Scientist: A tryptophan near the start of the target's chain marks one end of this mostly helical site. The target is a cardiolipin synthase N-terminal domain-containing protein from Actinomycetes, and a 91-residue minibinder meets it with two helices.

Target sequence: MANKKSWSDMTPTQKKVVVVAGVVEVALTTWCLRDLRQRPAALVRGPKALWAPAMSVQPVGPIAYLVWGRRR

Starting binder: HSLEEEKKELEELAKAAISFVEKASAAALEFVGIIIVDLAEAGELSPSMLRFFIANKEKAADTFEFILELVKQYFKEEIEEVEEAIAAENN

A model of the two together, with the target as the first chain:
Amino acid sequence: MANKKSWSDMTPTQKKVVVVAGVVEVALTTWCLRDLRQRPAALVRGPKALWAPAMSVQPVGPIAYLVWGRRR
Amino acid sequence: HSLEEEKKELEELAKAAISFVEKASAAALEFVGIIIVDLAEAGELSPSMLRFFIANKEKAADTFEFILELVKQYFKEEIEEVEEAIAAENN
């Protein structure tokens, strides 16, 4: 863990926010990867090969895919 | 609405959240793998792309495992607080 903050330093509210954000992040990433797999390459901006690992760049990767990476 | 009912509801929520994260994480990693195979079969996967994919898949897997551990720890602490309240009520 490279983060300076530890779990024990957090208030109960902070812990809840981090957990909810984490669950949402997993759900969003999974949905985006499912969509990427199913979507024809012509309907994706740029190579699919780059979008799949880009989803590991959180939270920007999945958001960028949803907003910009999907062709109309 | 008793403390015992609150504990039961919290335990059920914990099970659902953990199961969801486990299943969603496994699905995400499976989809990455399928995309890699598809690119390889199409002749579009270079050695440098493969190395990039492997490194990023491993990073994503580590991140998902960390999130799962946080979910488990959060619910463990919440359930322990309710158990302490039940013990205090019974004294």

Colleague: Every structure and binding outcome here is a computer prediction, not a measurement.

Scientist: Is predicted binding preserved in the p.Phe53Ile/p.Glu77Val variant?

Colleague: No, it's reduced. In the starting binder's second helix, Phe53 rests against target Ala49, Ala52 and Pro53, while Glu77 hydrogen-bonds to target Trp7 and forms a salt bridge with Lys15. Valine can make neither polar bond, but the variant has no reliable pose, and either replacement could be responsible.

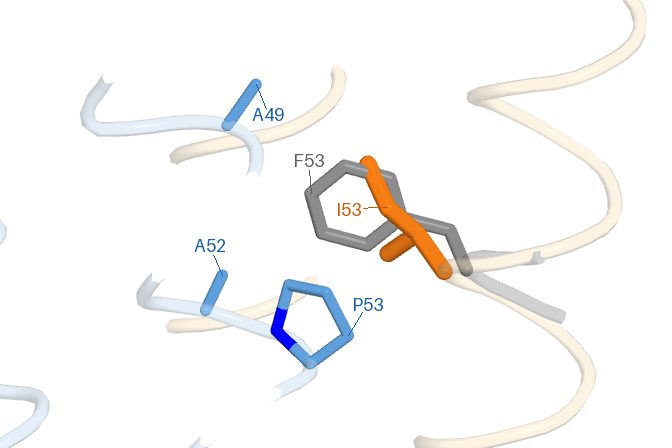
Binder p.Phe53Ile, with the old side chain gray, the new one orange, and target Ala49, Ala52 and Pro53 blue. In every panel, a dashed line is a polar contact in that particular model; only those that persist from model to model count as bonds in the text.

Scientist: Relative to the start, is p.Ala28Phe/p.Phe53Val modelled as tighter or looser?

Colleague: Looser. Binder Ala28, in the first helix, sits against target Thr30, where a phenyl ring may not fit, and valine shrinks the side chain at binder position 53. The variant cannot be placed confidently, so both explanations remain guesses.

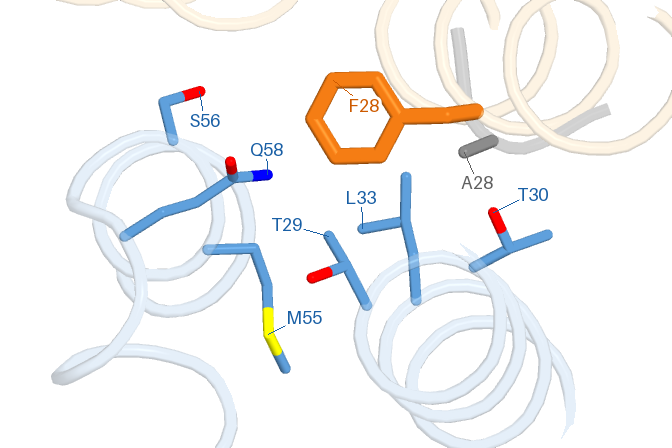
Binder p.Ala28Phe with target residues including Thr29, Thr30 and Leu33.

Scientist: Would p.Gln73Tyr be a step backward?

Colleague: Yes, predicted binding worsens greatly. Gln73, in the binder's second helix, lies against target Trp7. A rigid aromatic ring may be hard to accommodate there, though no dependable pose emerges to show it.

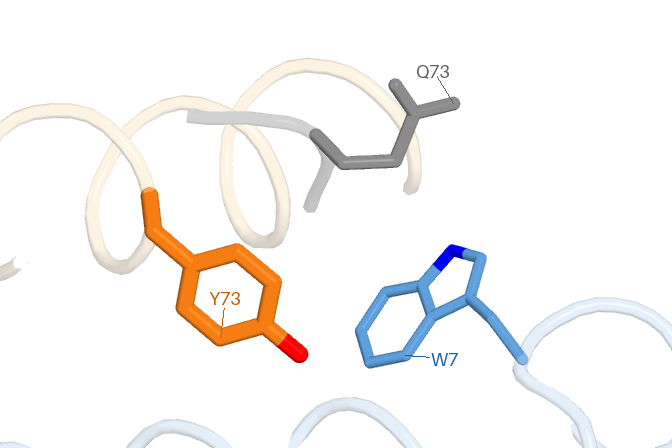
Binder p.Gln73Tyr, laid onto the earlier design's pose, beside target Trp7.

Scientist: Is p.Ala27Glu harmful or helpful?

Colleague: Neither, the prediction suggests. Binder Ala27, in the first helix, only grazes target Thr30. Glutamate settles against that threonine and forms a salt bridge with target Arg34. An exposed ion pair may only repay the cost of shedding water. The start remains the best design so far.

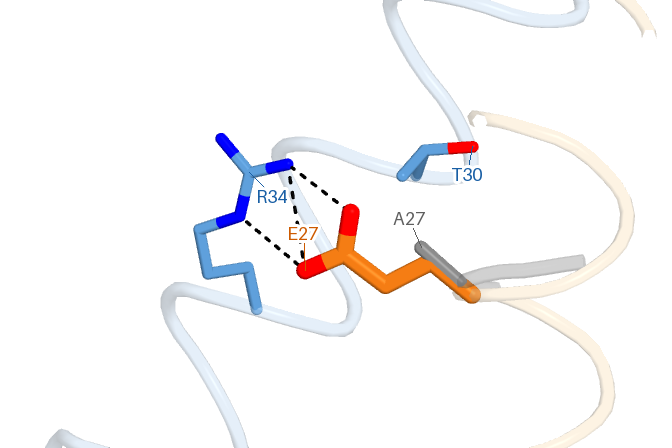
Binder p.Ala27Glu with target Thr30 and Arg34.

Scientist: Frankly, is p.Asn56Gly/p.Gln73Glu bad news for binding?

Colleague: No, the predicted news is neutral. Binder Asn56, in the second helix, touches target Pro53, whereas glycine merely brushes target Ser56. Binder Glu73 keeps glutamine's shape and its contact with target Trp7. Neither replacement is carried forward.

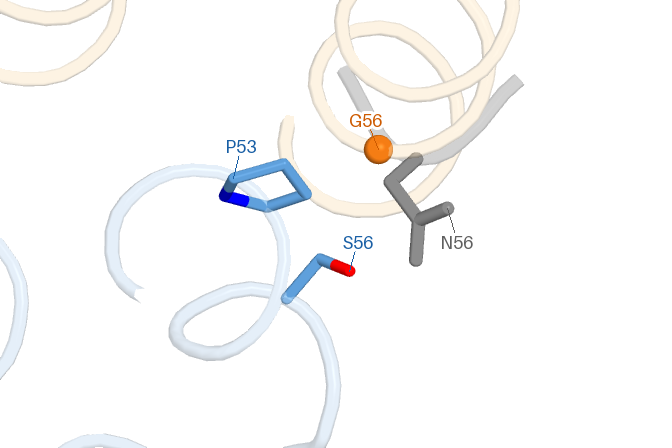
Binder p.Asn56Gly with target Pro53 and Ser56.

Scientist: Should I prioritize p.Ala28Pro when choosing binders to make?

Colleague: No, deprioritize it; predicted binding falls. Alanine fits against target Thr30, but the proline variant finds no trustworthy position on the target. Proline lacks the backbone hydrogen that helical bonding needs, so it probably distorts the binder's first helix.

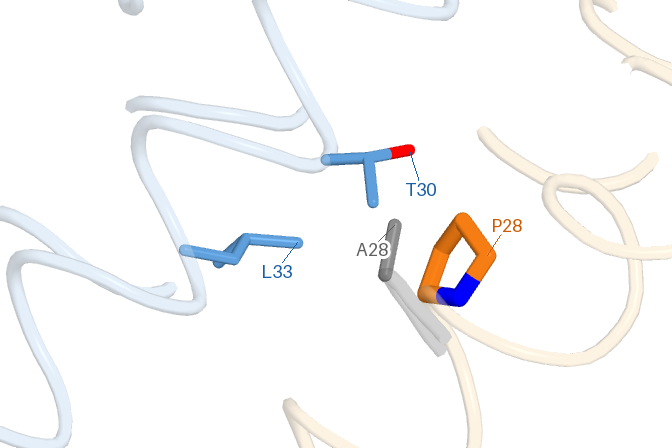
Binder p.Ala28Pro with target Thr30 and Leu33.

Scientist: Is binding preserved in the p.Asn56Gln variant?

Colleague: Yes, essentially preserved in the prediction. The longer amide keeps the contact with target Pro53 and adds a hydrogen bond, involving backbone, with target Ser56. Meanwhile binder Phe53 loses target Ala52, and binder Phe66 loses target Met1. The gain and losses may cancel, and Asn56 stays in the binder.

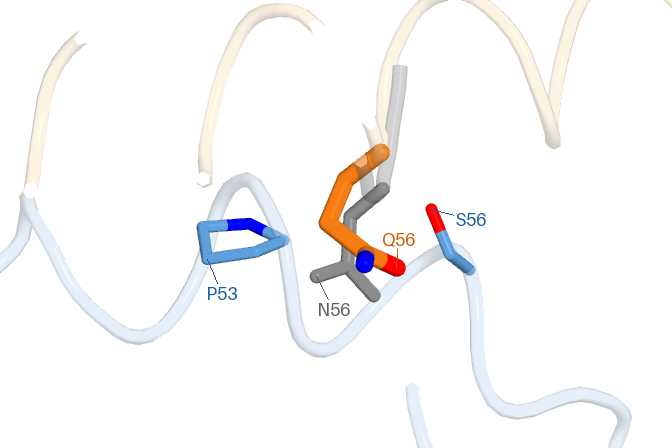
Binder p.Asn56Gln with target Pro53 and Ser56.

Scientist: Against the best design so far, is p.Phe31Gln/p.Glu77Ile tighter or looser?

Colleague: Looser, as modelled. Phe31, in the binder's first helix, covers target Leu33 and Arg34, and glutamine offers less nonpolar surface. Isoleucine cannot reproduce binder Glu77's polar bonds to target Trp7 and Lys15. The new pose is uncertain, and the two effects cannot be separated.

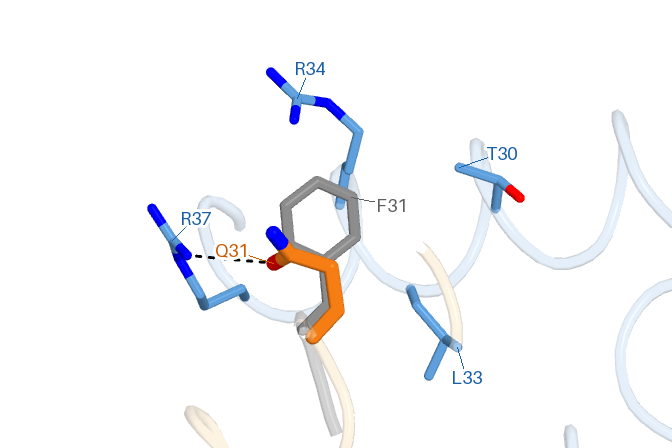
Binder p.Phe31Gln with target Thr30, Leu33, Arg34 and Arg37.

Scientist: Would p.Gln73Met set this binder back?

Colleague: No, predicted binding more or less stands still. Methionine leans on target Trp7 as glutamine does, and binder Glu77 gains packing against the same ring. Position 73 seems to accept flexible, unbranched side chains of differing polarity. The start remains the reference.

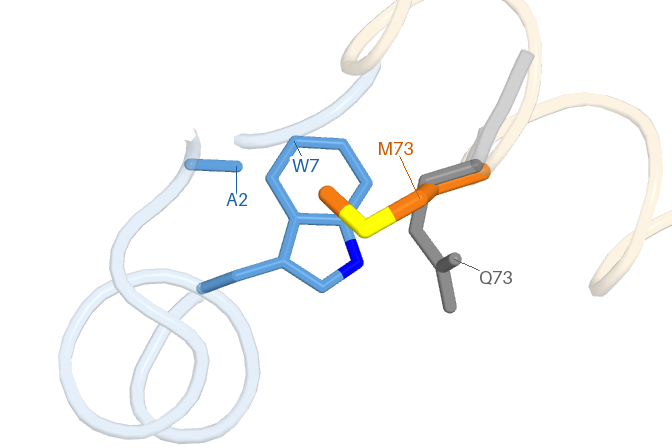
Binder p.Gln73Met with target Ala2 and Trp7.

Scientist: Does p.Phe66Tyr/p.Ile67Val harm or help?

Colleague: Neither, going by the prediction. In the binder's second helix, Phe66 touches target Met1, while tyrosine only skims target Asn3. Binder Val67 meets target Gly22 and Val26 just as isoleucine does, which may be enough for that nonpolar patch. The pair is not kept.

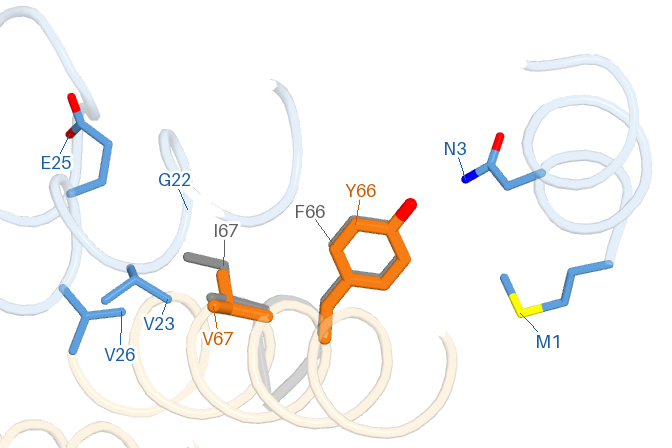
Binder p.Phe66Tyr/p.Ile67Val with target residues including Met1, Asn3, Gly22 and Val26.

Scientist: Plainly, is p.Asn56Lys/p.Phe64Ser bad news?

Colleague: Yes, predicted binding suffers badly. Binder Phe64, in the second helix, covers target Val26 and Thr29, and a small polar serine would probably leave them exposed. Lysine also brings a charge to where binder Asn56 meets target Pro53. Neither replacement is isolated, and no reliable pose settles the matter.

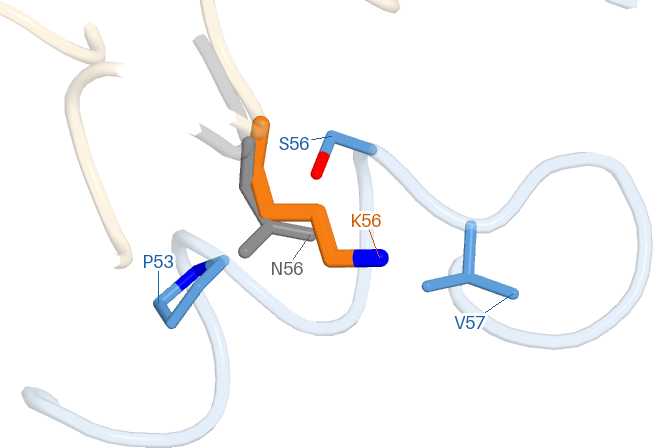
Binder p.Asn56Lys with target Pro53, Ser56 and Val57.

Scientist: Should p.Phe31Asp be a priority?

Colleague: Yes, prioritize it; predicted binding rises sharply. Aspartate retains the ring's contacts with target Leu33 and Arg34, reaches target Arg37, and forms salt bridges with both arginines. Matching that concentrated positive charge is the likely benefit. Elsewhere, binder Glu77 gains packing on target Trp7, and binder Phe53 loses target Ala52. This becomes the best design so far.

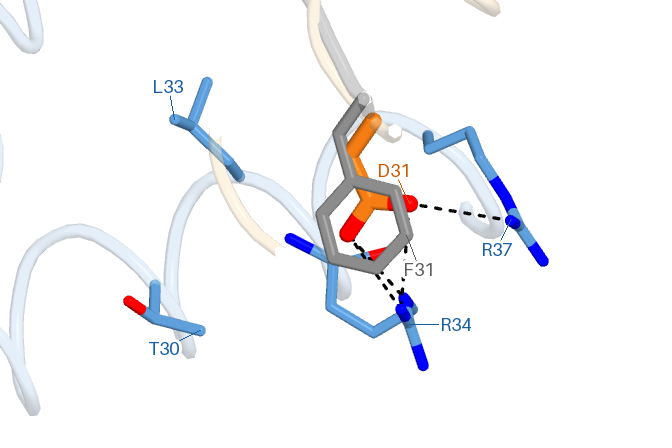
Binder p.Phe31Asp with target Thr30, Leu33, Arg34 and Arg37.

Scientist: With binder Asp31 in place, does p.Phe52Val preserve binding?

Colleague: Yes, computed binding is about the same. Binder Phe52, in the second helix, rests on target Pro53, while valine makes no consistent target contact. Binder Glu77 also loses its packing on target Trp7. The phenyl ring apparently contributes little, but the replacement is not adopted.

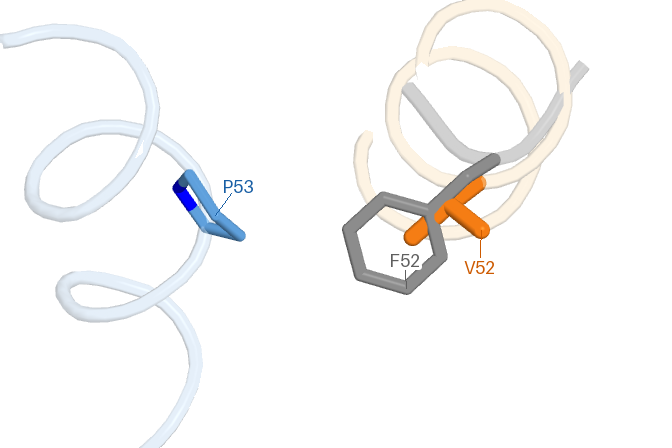
Binder p.Phe52Val with target Pro53.

Scientist: Is p.Phe53Asn tighter or looser than the best design so far?

Colleague: Much tighter, as predicted. Phenylalanine lies against target Ala49 and Pro53; asparagine keeps the proline contact and hydrogen-bonds to the alanine's backbone. Binder Leu39 gains target Lys48 and binder Met49 gains target Ala49, while binder Phe66 loses target Ala2. The smaller amide may both satisfy a backbone group and let its neighbours approach. Asn53 joins Asp31 in the best design so far.

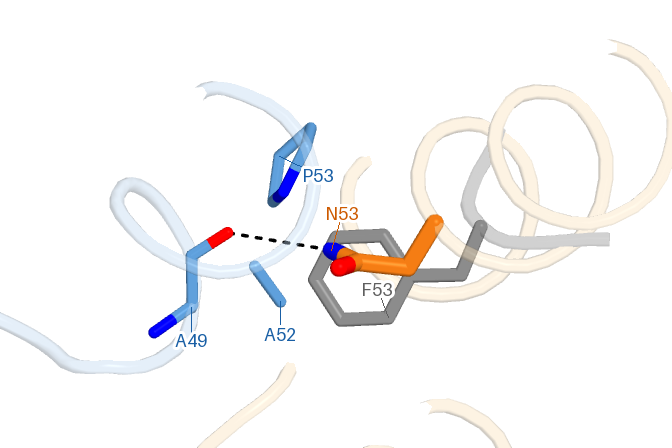
Binder p.Phe53Asn with target Ala49, Ala52 and Pro53.

Scientist: Would p.Ala28Val/p.Ile34Arg be a step backward?

Colleague: Yes, a large one in predicted binding. In the binder's first helix, Ile34 touches target Arg37; arginine keeps that contact but puts like charges close together. Binder Val28 extends alanine's contact with target Thr30 to Thr29 and Leu33, and binder Phe64 gains target Thr29, yet binder Ala24 loses its backbone hydrogen bond to target Thr30. Repulsion, crowding or both could outweigh the added packing. Neither replacement is kept.

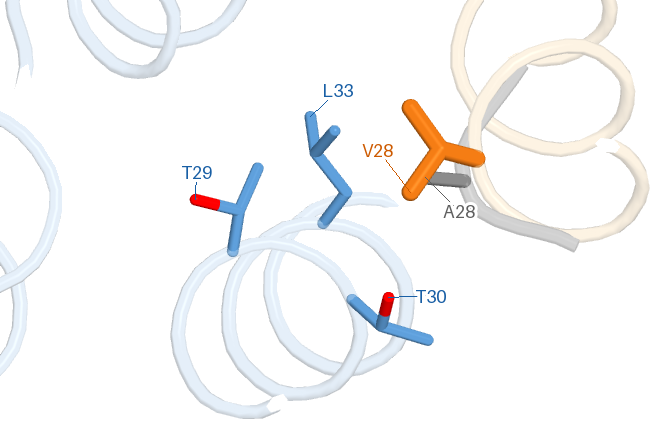
Binder p.Ala28Val with target Thr29, Thr30 and Leu33.

Scientist: Is p.Leu39Val harmful or helpful?

Colleague: Apparently neither, as modelled. Binder Leu39, in the first helix, lies against target Lys48 and Ala49, which the shorter valine scarcely reaches. Binder Met49 picks up target Leu50, perhaps compensating. The leucine stays.

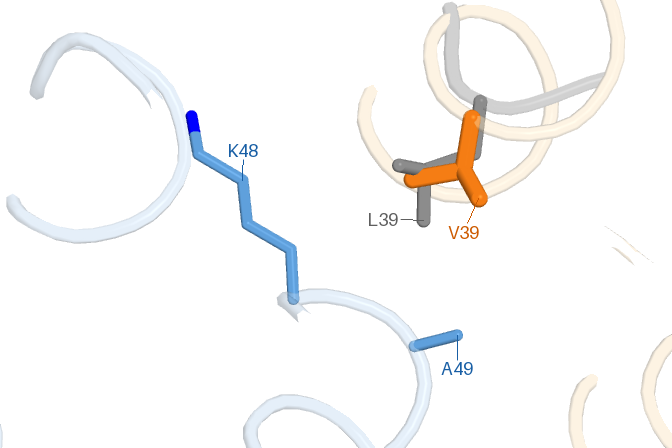
Binder p.Leu39Val with target Lys48 and Ala49.

Scientist: Honestly, is p.Val32Phe/p.Ala60Leu bad news for binding?

Colleague: No, good news: predicted binding rises. In the first helix, binder Val32 touches only target Leu33, while phenylalanine also reaches target Ala52 and Pro53. In the second, binder Ala60 hardly meets target Ser56, while leucine sits against it and target Thr29. Binder Asn56 and Phe64 gain packing on target Ser56 and Thr29, respectively. The larger nonpolar side chains probably fill spare room, though neither can be credited alone. Both are kept.

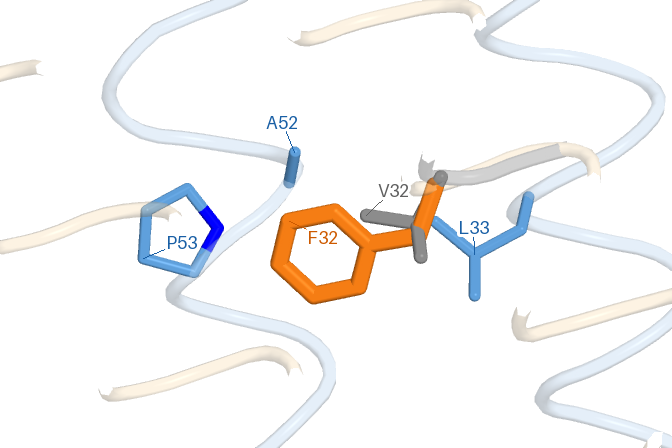
Binder p.Val32Phe with target Leu33, Ala52 and Pro53.

Scientist: Which design ranks highest overall?

Colleague: The p.Phe31Asp/p.Val32Phe/p.Phe53Asn/p.Ala60Leu variant, which is predicted to bind far better than the start and has a confidently modelled interface.

Its sequence: HSLEEEKKELEELAKAAISFVEKASAAALEDFGIIIVDLAEAGELSPSMLRFNIANKEKLADTFEFILELVKQYFKEEIEEVEEAIAAENN

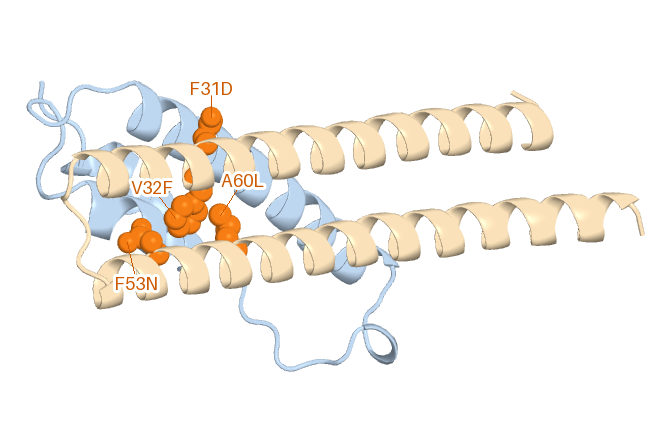
The whole final complex, with the target pale blue, the binder pale orange, and side chains that differ from the start as orange spheres.

Scientist: So what does this target want from a binder?

Colleague: The predictions favor a largely nonpolar face with carefully placed polar groups. The clearest preferences are aspartate at binder position 31, facing target Arg34 and Arg37, and asparagine at 53, bonding to the backbone of target Ala49. They also favor phenylalanine at 32 together with leucine at 60.

Around these, binder Phe20, Ile35, Phe64 and Ile67 cover nonpolar parts of the target's helices. Binder Leu70, Gln73, Tyr74 and Glu77 surround target Trp7, with the glutamate also pairing with target Lys15. Keeping binder Phe64 and Glu77 looks prudent, although that evidence comes only from paired replacements. Binder positions 39 and 52 tolerate a smaller side chain, and an extra salt bridge from 27 brings no clear gain.

The predictions favor keeping alanine at binder position 28, avoiding proline and possibly anything bulkier. They also argue against tyrosine at 73 and, less certainly, a positive charge at 34 beside target Arg37.